Q: The target is adenylyl-sulfate kinase from green plants: MQAAPSLLSRLALLRPASALASASRGMATAYDVGASTNIKWHEGAVPTETKETSMQQRGCVVWFTGLSGSGKSTVACTLEHALADAGKITALLDGDNVRHGLNSNLGFSAADREENIRRIGEVSKLFADTGIVTLVSFISPYRQDRDRVRERVGKGRFIEVFMKVPIAICEERDPKGLYKKARAGKLKGFTGIDDPYEEPLNAEVVLEAEKDGKRIQPEEQARVLLEYLQSKGYLQGPPPAK

The starting design is a 75-residue minibinder: SEREERRRINRMLVKYYKKLKKFLEELKEDDEEFVNDDNGDNSDDMKMDKAMARMIIKAIRSMIRGLRRLIRRRQ

Backbone model:
């Protein structure tokens, strides 16, 4: 009899084994091996394509990136509801539902933020590989981190959504009071003020803040995404086998 | 036949639904162990693992709701 590790322990192995001991090179290789060997929950007898046919959708990762206050969570939630109304099976990975540090990246080094994004990417890939339309809402400020997830998820399954909202608008909205605190010096390492945000160079969808001087509503932004997903075939099953 | 195919699809959806429920129970059990075994360890890694687990639990609940609705529609 083998004692199988808990599911949370298996998910914790998606991060570098040295998270406690020390950060250094070589940890990504060990982590990759551990992640590959320990997370096989979707590898049943049923192929991914058969699950997608059953659900009449293709698995994908819709990755929202942008500044705090740009509307990532609101648009992702609005899209989730629209997809559910259309009978689609979704998952939402939203940093706003997690304690301080994940969504805002406050109190974490660049290396910690990189690792968090890598772990979220691995979970997103697992969900997408089972045919789930997976929505991910994180600031994810560093382009290289997002691009690594893109490569890991695979061609044609990663949809980067850039919330192109200028910081002035995000700060004016300031829905959680975080910009006010950051400007007062009460928050350190705040993306867009203390730390950089690196815009996507080749996002599949770019959502603007305004049109003709008027704020674009989240419902319209979600509709653009819904149309994108539909036009690209994500909301229908794979073609019949030949 | 078309009836055979519909039955096959429904069985696969139910199997997937049960698999996700099993994963959810395992994650909830692990989350309870994590909290109950906390001896005052507030390391950043511990907080991050707990936060990640809670996010995943919520996502799986959404997937389970979607599958249940799909299975119900096909009945």
């Amino acid at each position: 009899m083998q004692a199988a590790p808990s599911l949370l322990s298996r998910l914790a192995l998606l991060r570098p084994a040295s998270a406690l001991a020390s950060a250094s090179r070589g940890m990504a290789t060990a982590y990759d091996v551990g992640a590959s060997t320990n997370i096989k929950w979707h590898e049943g007898a049923v192929p991914t394509e058969t699950k997608e046919t059953s659900m009449q959708q293709r698995g994908c990762v819709v990755w929202f990136t942008g500044l705090s206050g740009s509307g990532k969570s609101t648009v992702a939630c609005t899209l989730e509801h629209a997809l559910a109304d259309a009978g689609k099976i979704t998952a939402l990975l939203d940093g706003d539902n997690v304690r301080h540090g994940l969504n805002s990246n406050l109190g974490f080094s660049a290396a910690d933020r990189e690792e968090n994004i890598r772990r979220i990417g691995e979970v997103s890939k697992l969900f997408a590989d089972t045919g789930i339309v997976t929505l991910v809402s994180f600031i994810s400020p560093y382009r290289q981190d997002r691009d690594r997830v893109r490569e890991r998820v695979g061609k044609g399954r990663f949809i980067e959504v850039f919330m192109k909202v200028p910081i002035a608008i995000c700060e004016e909205r300031d829905p959680k009071g975080l910009y006010k605190k950051a400007r007062a010096g009460k928050l350190k390492g705040f993306t867009g003020i203390d730390d950089p945000y690196e815009e996507p160079l080749n996002a599949e969808v770019v959502l603007e803040a305004e049109k003709d001087g008027k704020r674009i509503q989240p419902e319209e932004q979600a509709r653009v995404l819904l149309e994108y997903l539909q036009s690209k075939g994500y909301l229908q099953g794979p073609p019949p086998a030949k | 036949s078309e009836r055979e195919e519909r039955r096959r699809i429904n069985r696969m959806l139910v199997k997937y639904y049960k698999k996700l429920k099993k994963f959810l129970e395992e994650l909830k059990e692990d989350d309870e162990e994590f909290v109950n075994d906390d001896n005052g360890d507030n390391s950043d890694d511990m907080k991050m693992d707990k936060a990640m687990a809670r996010m995943i639990i919520k996502a799986i609940r959404s997937m389970i709701r979607g599958l249940r609705r799909l299975i119900r529609r096909r009945q």

Where do they meet?

A: Two binder helices lie against a largely hydrophobic surface that includes target L7, L8, I89, V98, V123 and F127, along with polar S54, R119 and T130. Structures and outcomes alike are computed rather than measured, with each mutation judged by its predicted interface.

Q: What does L24Y do in the binder's first helix?

A: It scores above the starting design and becomes the current lead. Neither side chain keeps a steady hold on the target, so the benefit may be indirect: binder Y16 now meets target K51, and binder R74 hydrogen-bonds to the backbone of target S54.

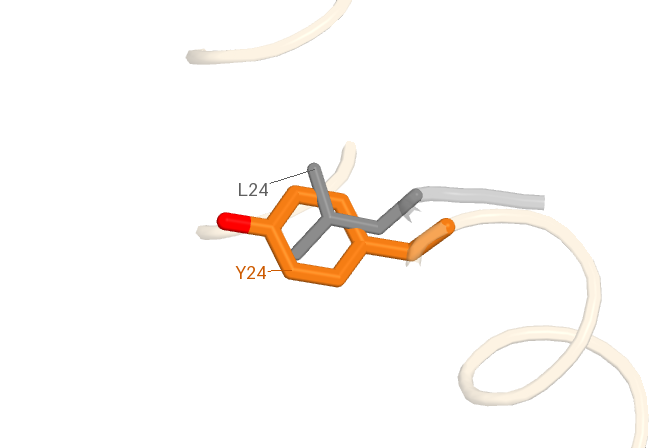
L24Y, with the old side chain gray and the new one orange; target residues, blue in other close-ups, are too distant to appear. Each close-up shows one of several predicted models, with close polar atoms joined by dashes; the description keeps to bonds found in a majority of the models.

Q: And G66M, in the second helix?

A: That variant scores far below the current lead. The glycine only grazes target I89, and with methionine the binder cannot be placed reliably. There is probably no room for a long side chain.

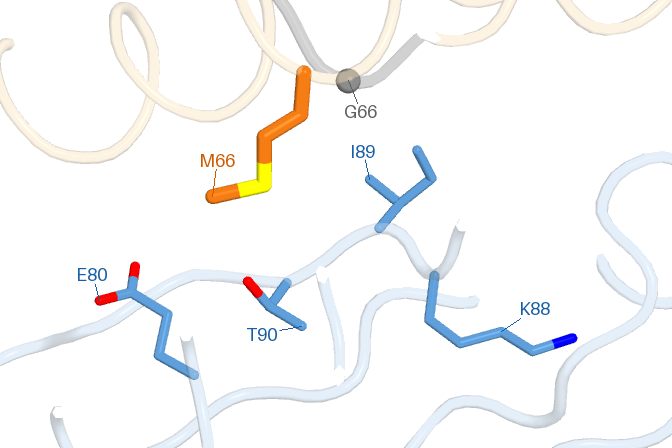
G66M with target E80, K88, I89 and T90.

Q: How about I56E, on the same helix?

A: It scores far below the lead. Isoleucine rests against target L7 and V123, whereas glutamate leaves the binding arrangement uncertain. Burying a charge among hydrophobic residues is the likely cost.

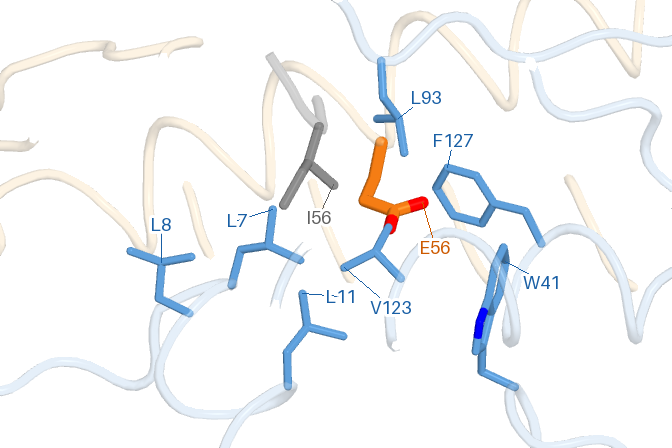
I56E laid onto the earlier design's pose, with target L7, L8, L11, V123 and F127.

Q: What happens with E33Y, in the first helix?

A: This one scores below the lead. Glutamate brushes target Q2, while tyrosine finds no lasting partner. Binder I56 also loses touch with target L7, which may contribute.

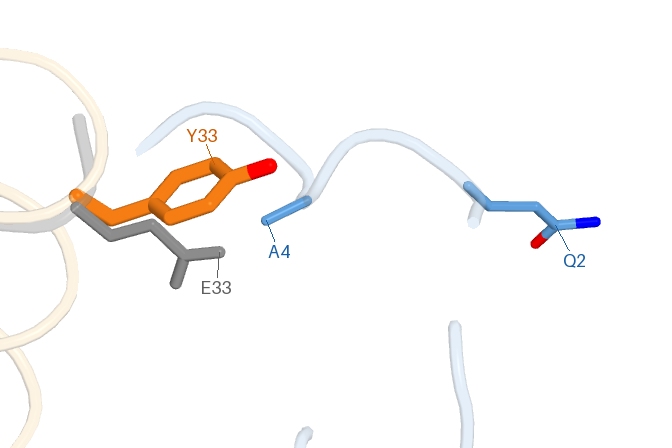
E33Y with target Q2 and A4.

Q: And K19T, earlier in that helix?

A: It scores about level, so the lead stays. Lysine scarcely reaches target K40 and threonine makes no stable contact, suggesting that this position adds little.

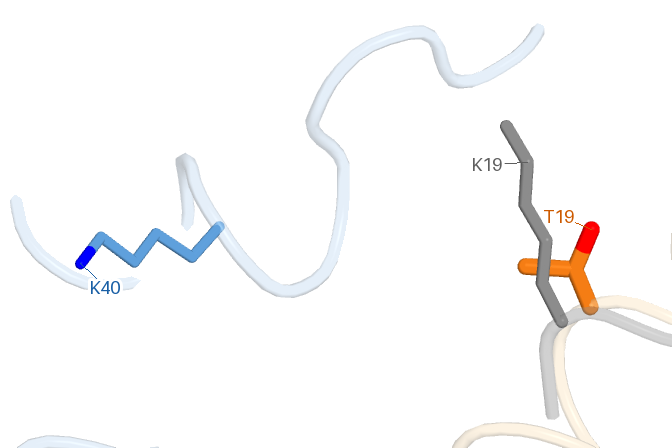
K19T with target K40.

Q: What about D31L, also in the first helix?

A: The variant scores far above the current lead and replaces it, carrying L24Y along. Aspartate has no steady partner, but leucine packs against target L8, a good chemical match. The binder shifts, giving up contacts from its I9 to target S54 and its M12 to target T50. In exchange, binder L20, F23 and Y24 meet target T130, L126 and F127, respectively, and binder D45 leaves the like-charged target D112. The gain plausibly reflects both the leucine's packing and this resettling.

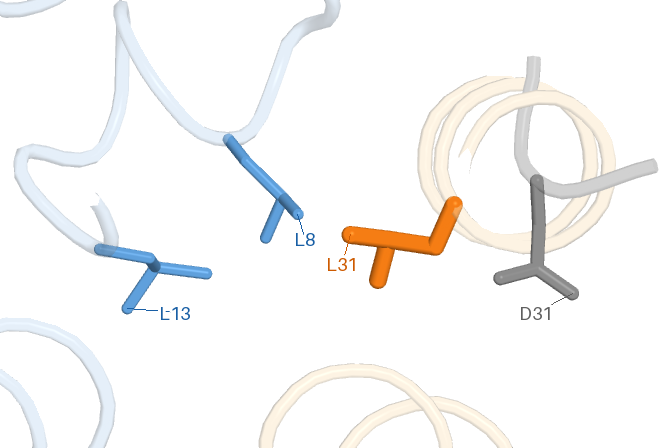
D31L with target L8 and L13.

Q: How does D49N fare in the second helix?

A: It roughly ties with the new lead and is not kept. Aspartate touches target L14 and forms a salt bridge with target R119. In a shifted pose, asparagine hydrogen-bonds to that arginine, so a neutral polar partner seems sufficient.

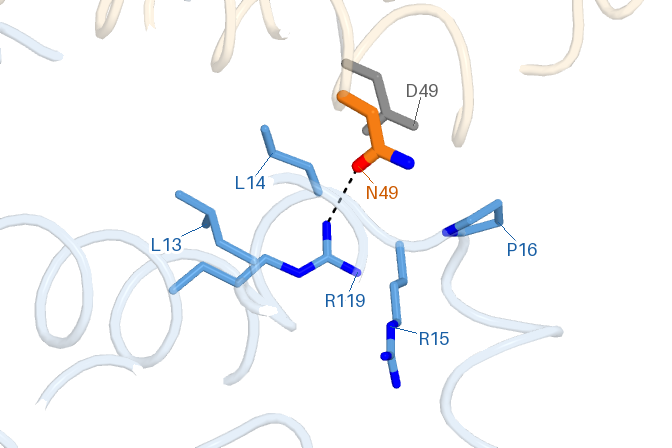
D49N with target L14, R15 and R119.

Q: And F34N, back in the first helix?

A: That scores far below the lead. Phenylalanine covers target S6 and L8, while asparagine reaches only L8. The binder moves, and its L20, F23 and Y24 lose the contacts that came with D31L. The large hydrophobic ring may help hold this helix in place.

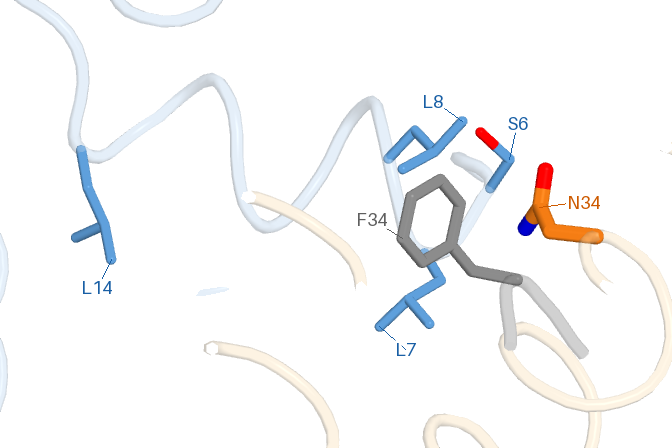
F34N with target S6, L7, L8 and L14.

Q: What does L13V do, earlier in that binder helix?

A: The score is essentially unchanged, and leucine stays. Both side chains lie against target S54, so the smaller valine appears adequate.

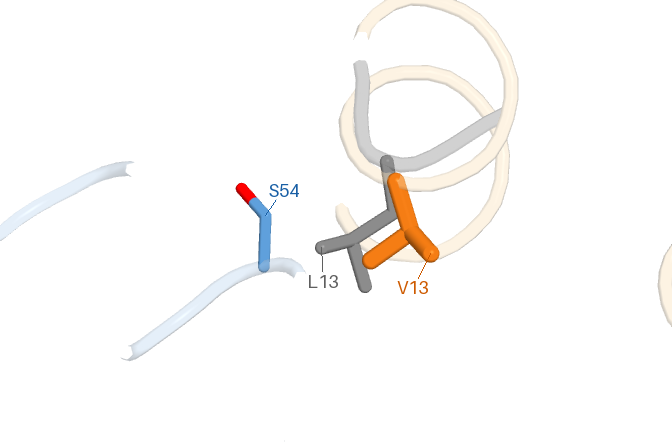
L13V with target S54, the old binder laid onto the new pose.

Q: How about M48Y, in the second helix?

A: It scores on a par with the lead and is not carried forward. Methionine sits against target L102 and F108. Tyrosine keeps both, adds target V98 and hydrogen-bonds to target N116. Binder M55 loses target I120, however, which may offset the additions.

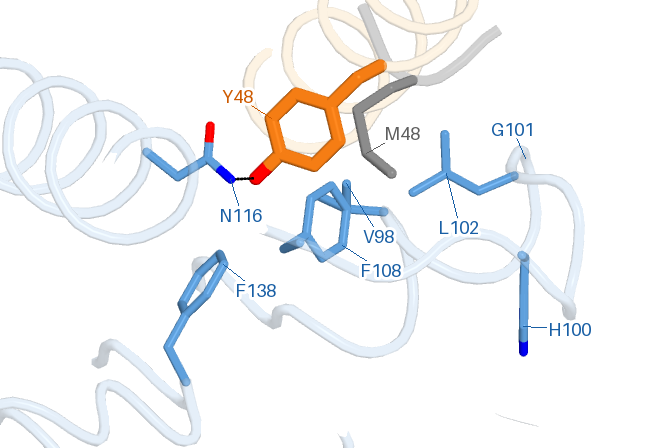
M48Y with target V98, L102, F108 and N116.

Q: And S62N, further along?

A: It scores about the same, leaving the lead in place. Serine skims target E80 and T90, and asparagine only E80. The pose shifts and binder L20 parts from target T130, at no evident cost.

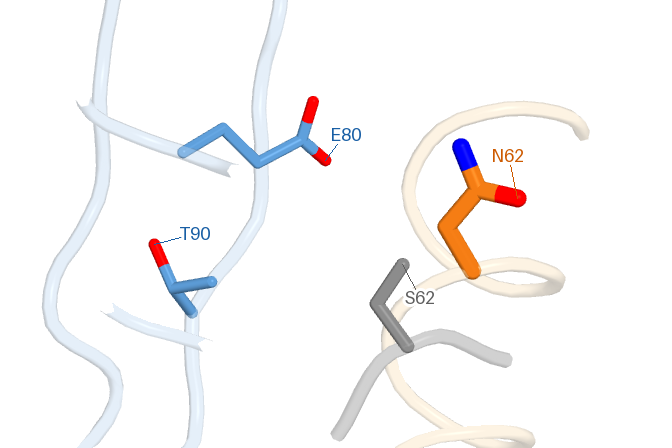
S62N with target E80 and T90.

Q: What about nearby I60K?

A: This variant scores far below the lead. Both residues contact target F127, but with lysine the binder shifts and its F23 loses target L126. Despite new polar contacts elsewhere, a charge probably suits this hydrophobic patch poorly.

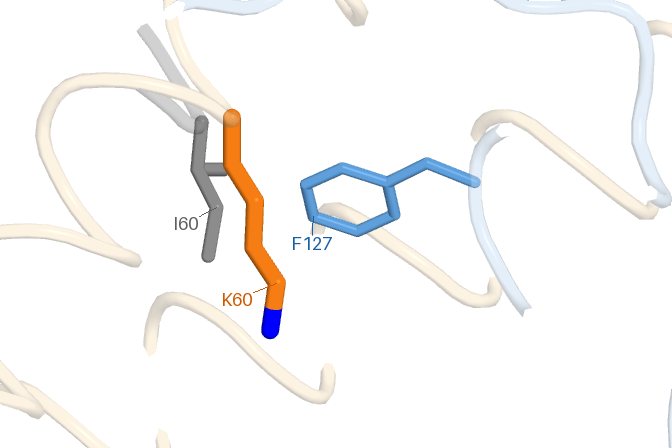
I60K with target F127.

Q: How does Y17I do in the first helix?

A: It comes out about even, and tyrosine stays. Tyrosine hydrogen-bonds to the backbone of target K51 and leans on target M55, while isoleucine meets target S54 instead. As the pose adjusts, binder L70 picks up target M55 and binder R73 bonds to the backbone of target G87, perhaps compensating.

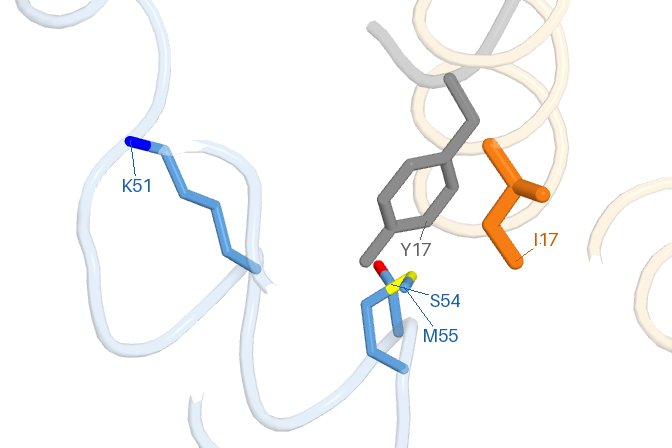
Y17I with target K51, S54 and M55.

Q: And M63L, in the second helix?

A: It scores level with the lead and is not adopted. Leucine meets the same target residues as methionine, A91, F127 and I132, although the binder shifts. Either hydrophobic side chain seems to fit.

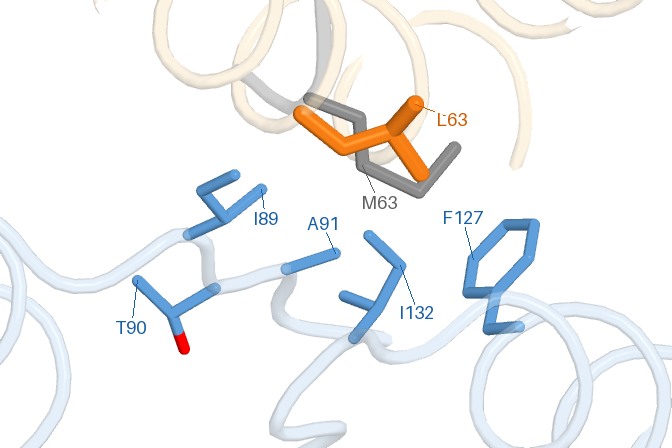
M63L with target A91, F127 and I132.

Q: What does L27F do in the first helix?

A: Its score is about the same, so the lead stands. Leucine contacts target L7 and L11, whereas phenylalanine contacts target L126, apparently an even hydrophobic trade.

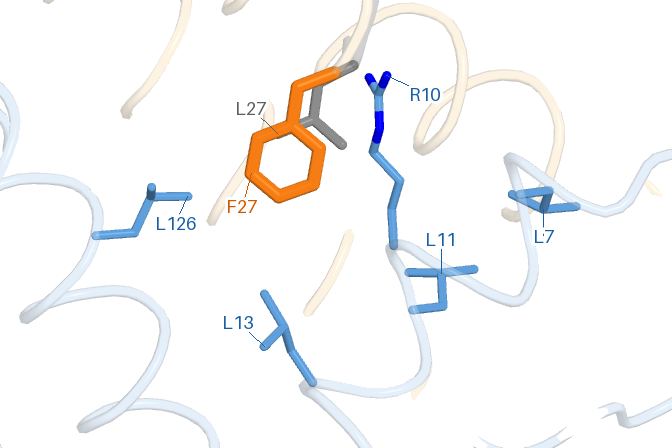
L27F with target L7, L11 and L126.

Q: Which design ranks highest overall?

A: The one carrying L24Y and D31L, which scores far above the start and has a confidently predicted interface: SEREERRRINRMLVKYYKKLKKFYEELKEDLEEFVNDDNGDNSDDMKMDKAMARMIIKAIRSMIRGLRRLIRRRQ

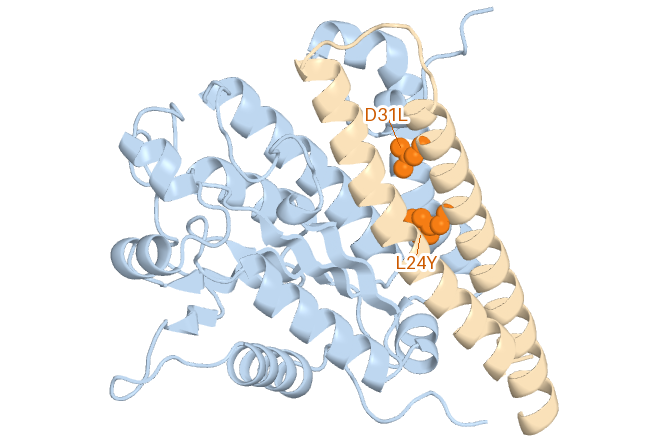
The whole complex, with the target pale blue, the binder pale orange and binder Y24 and L31 as orange spheres.

Q: What does this target want from a binder?

A: The predictions favor hydrophobic packing from both helices. On the first, that means leucine at binder position 31 and phenylalanine at 34, both against target L8. Tyrosine is favored at 24, where, with D31L present, it packs against target F127 and hydrogen-bonds to target T130.

On the second, binder I56 and I60 supply nonpolar side chains for target V123 and F127. Binder M52 and M55 also sit in the interface, though no variant tests them. There is latitude for leucine or phenylalanine at binder position 27, methionine or tyrosine at 48, methionine or leucine at 63, and aspartate or asparagine at 49, facing target R119.

The predictions disfavor glutamate at 56, lysine at 60, a small polar residue such as asparagine at 34, tyrosine at 33, and methionine's bulk in place of binder G66.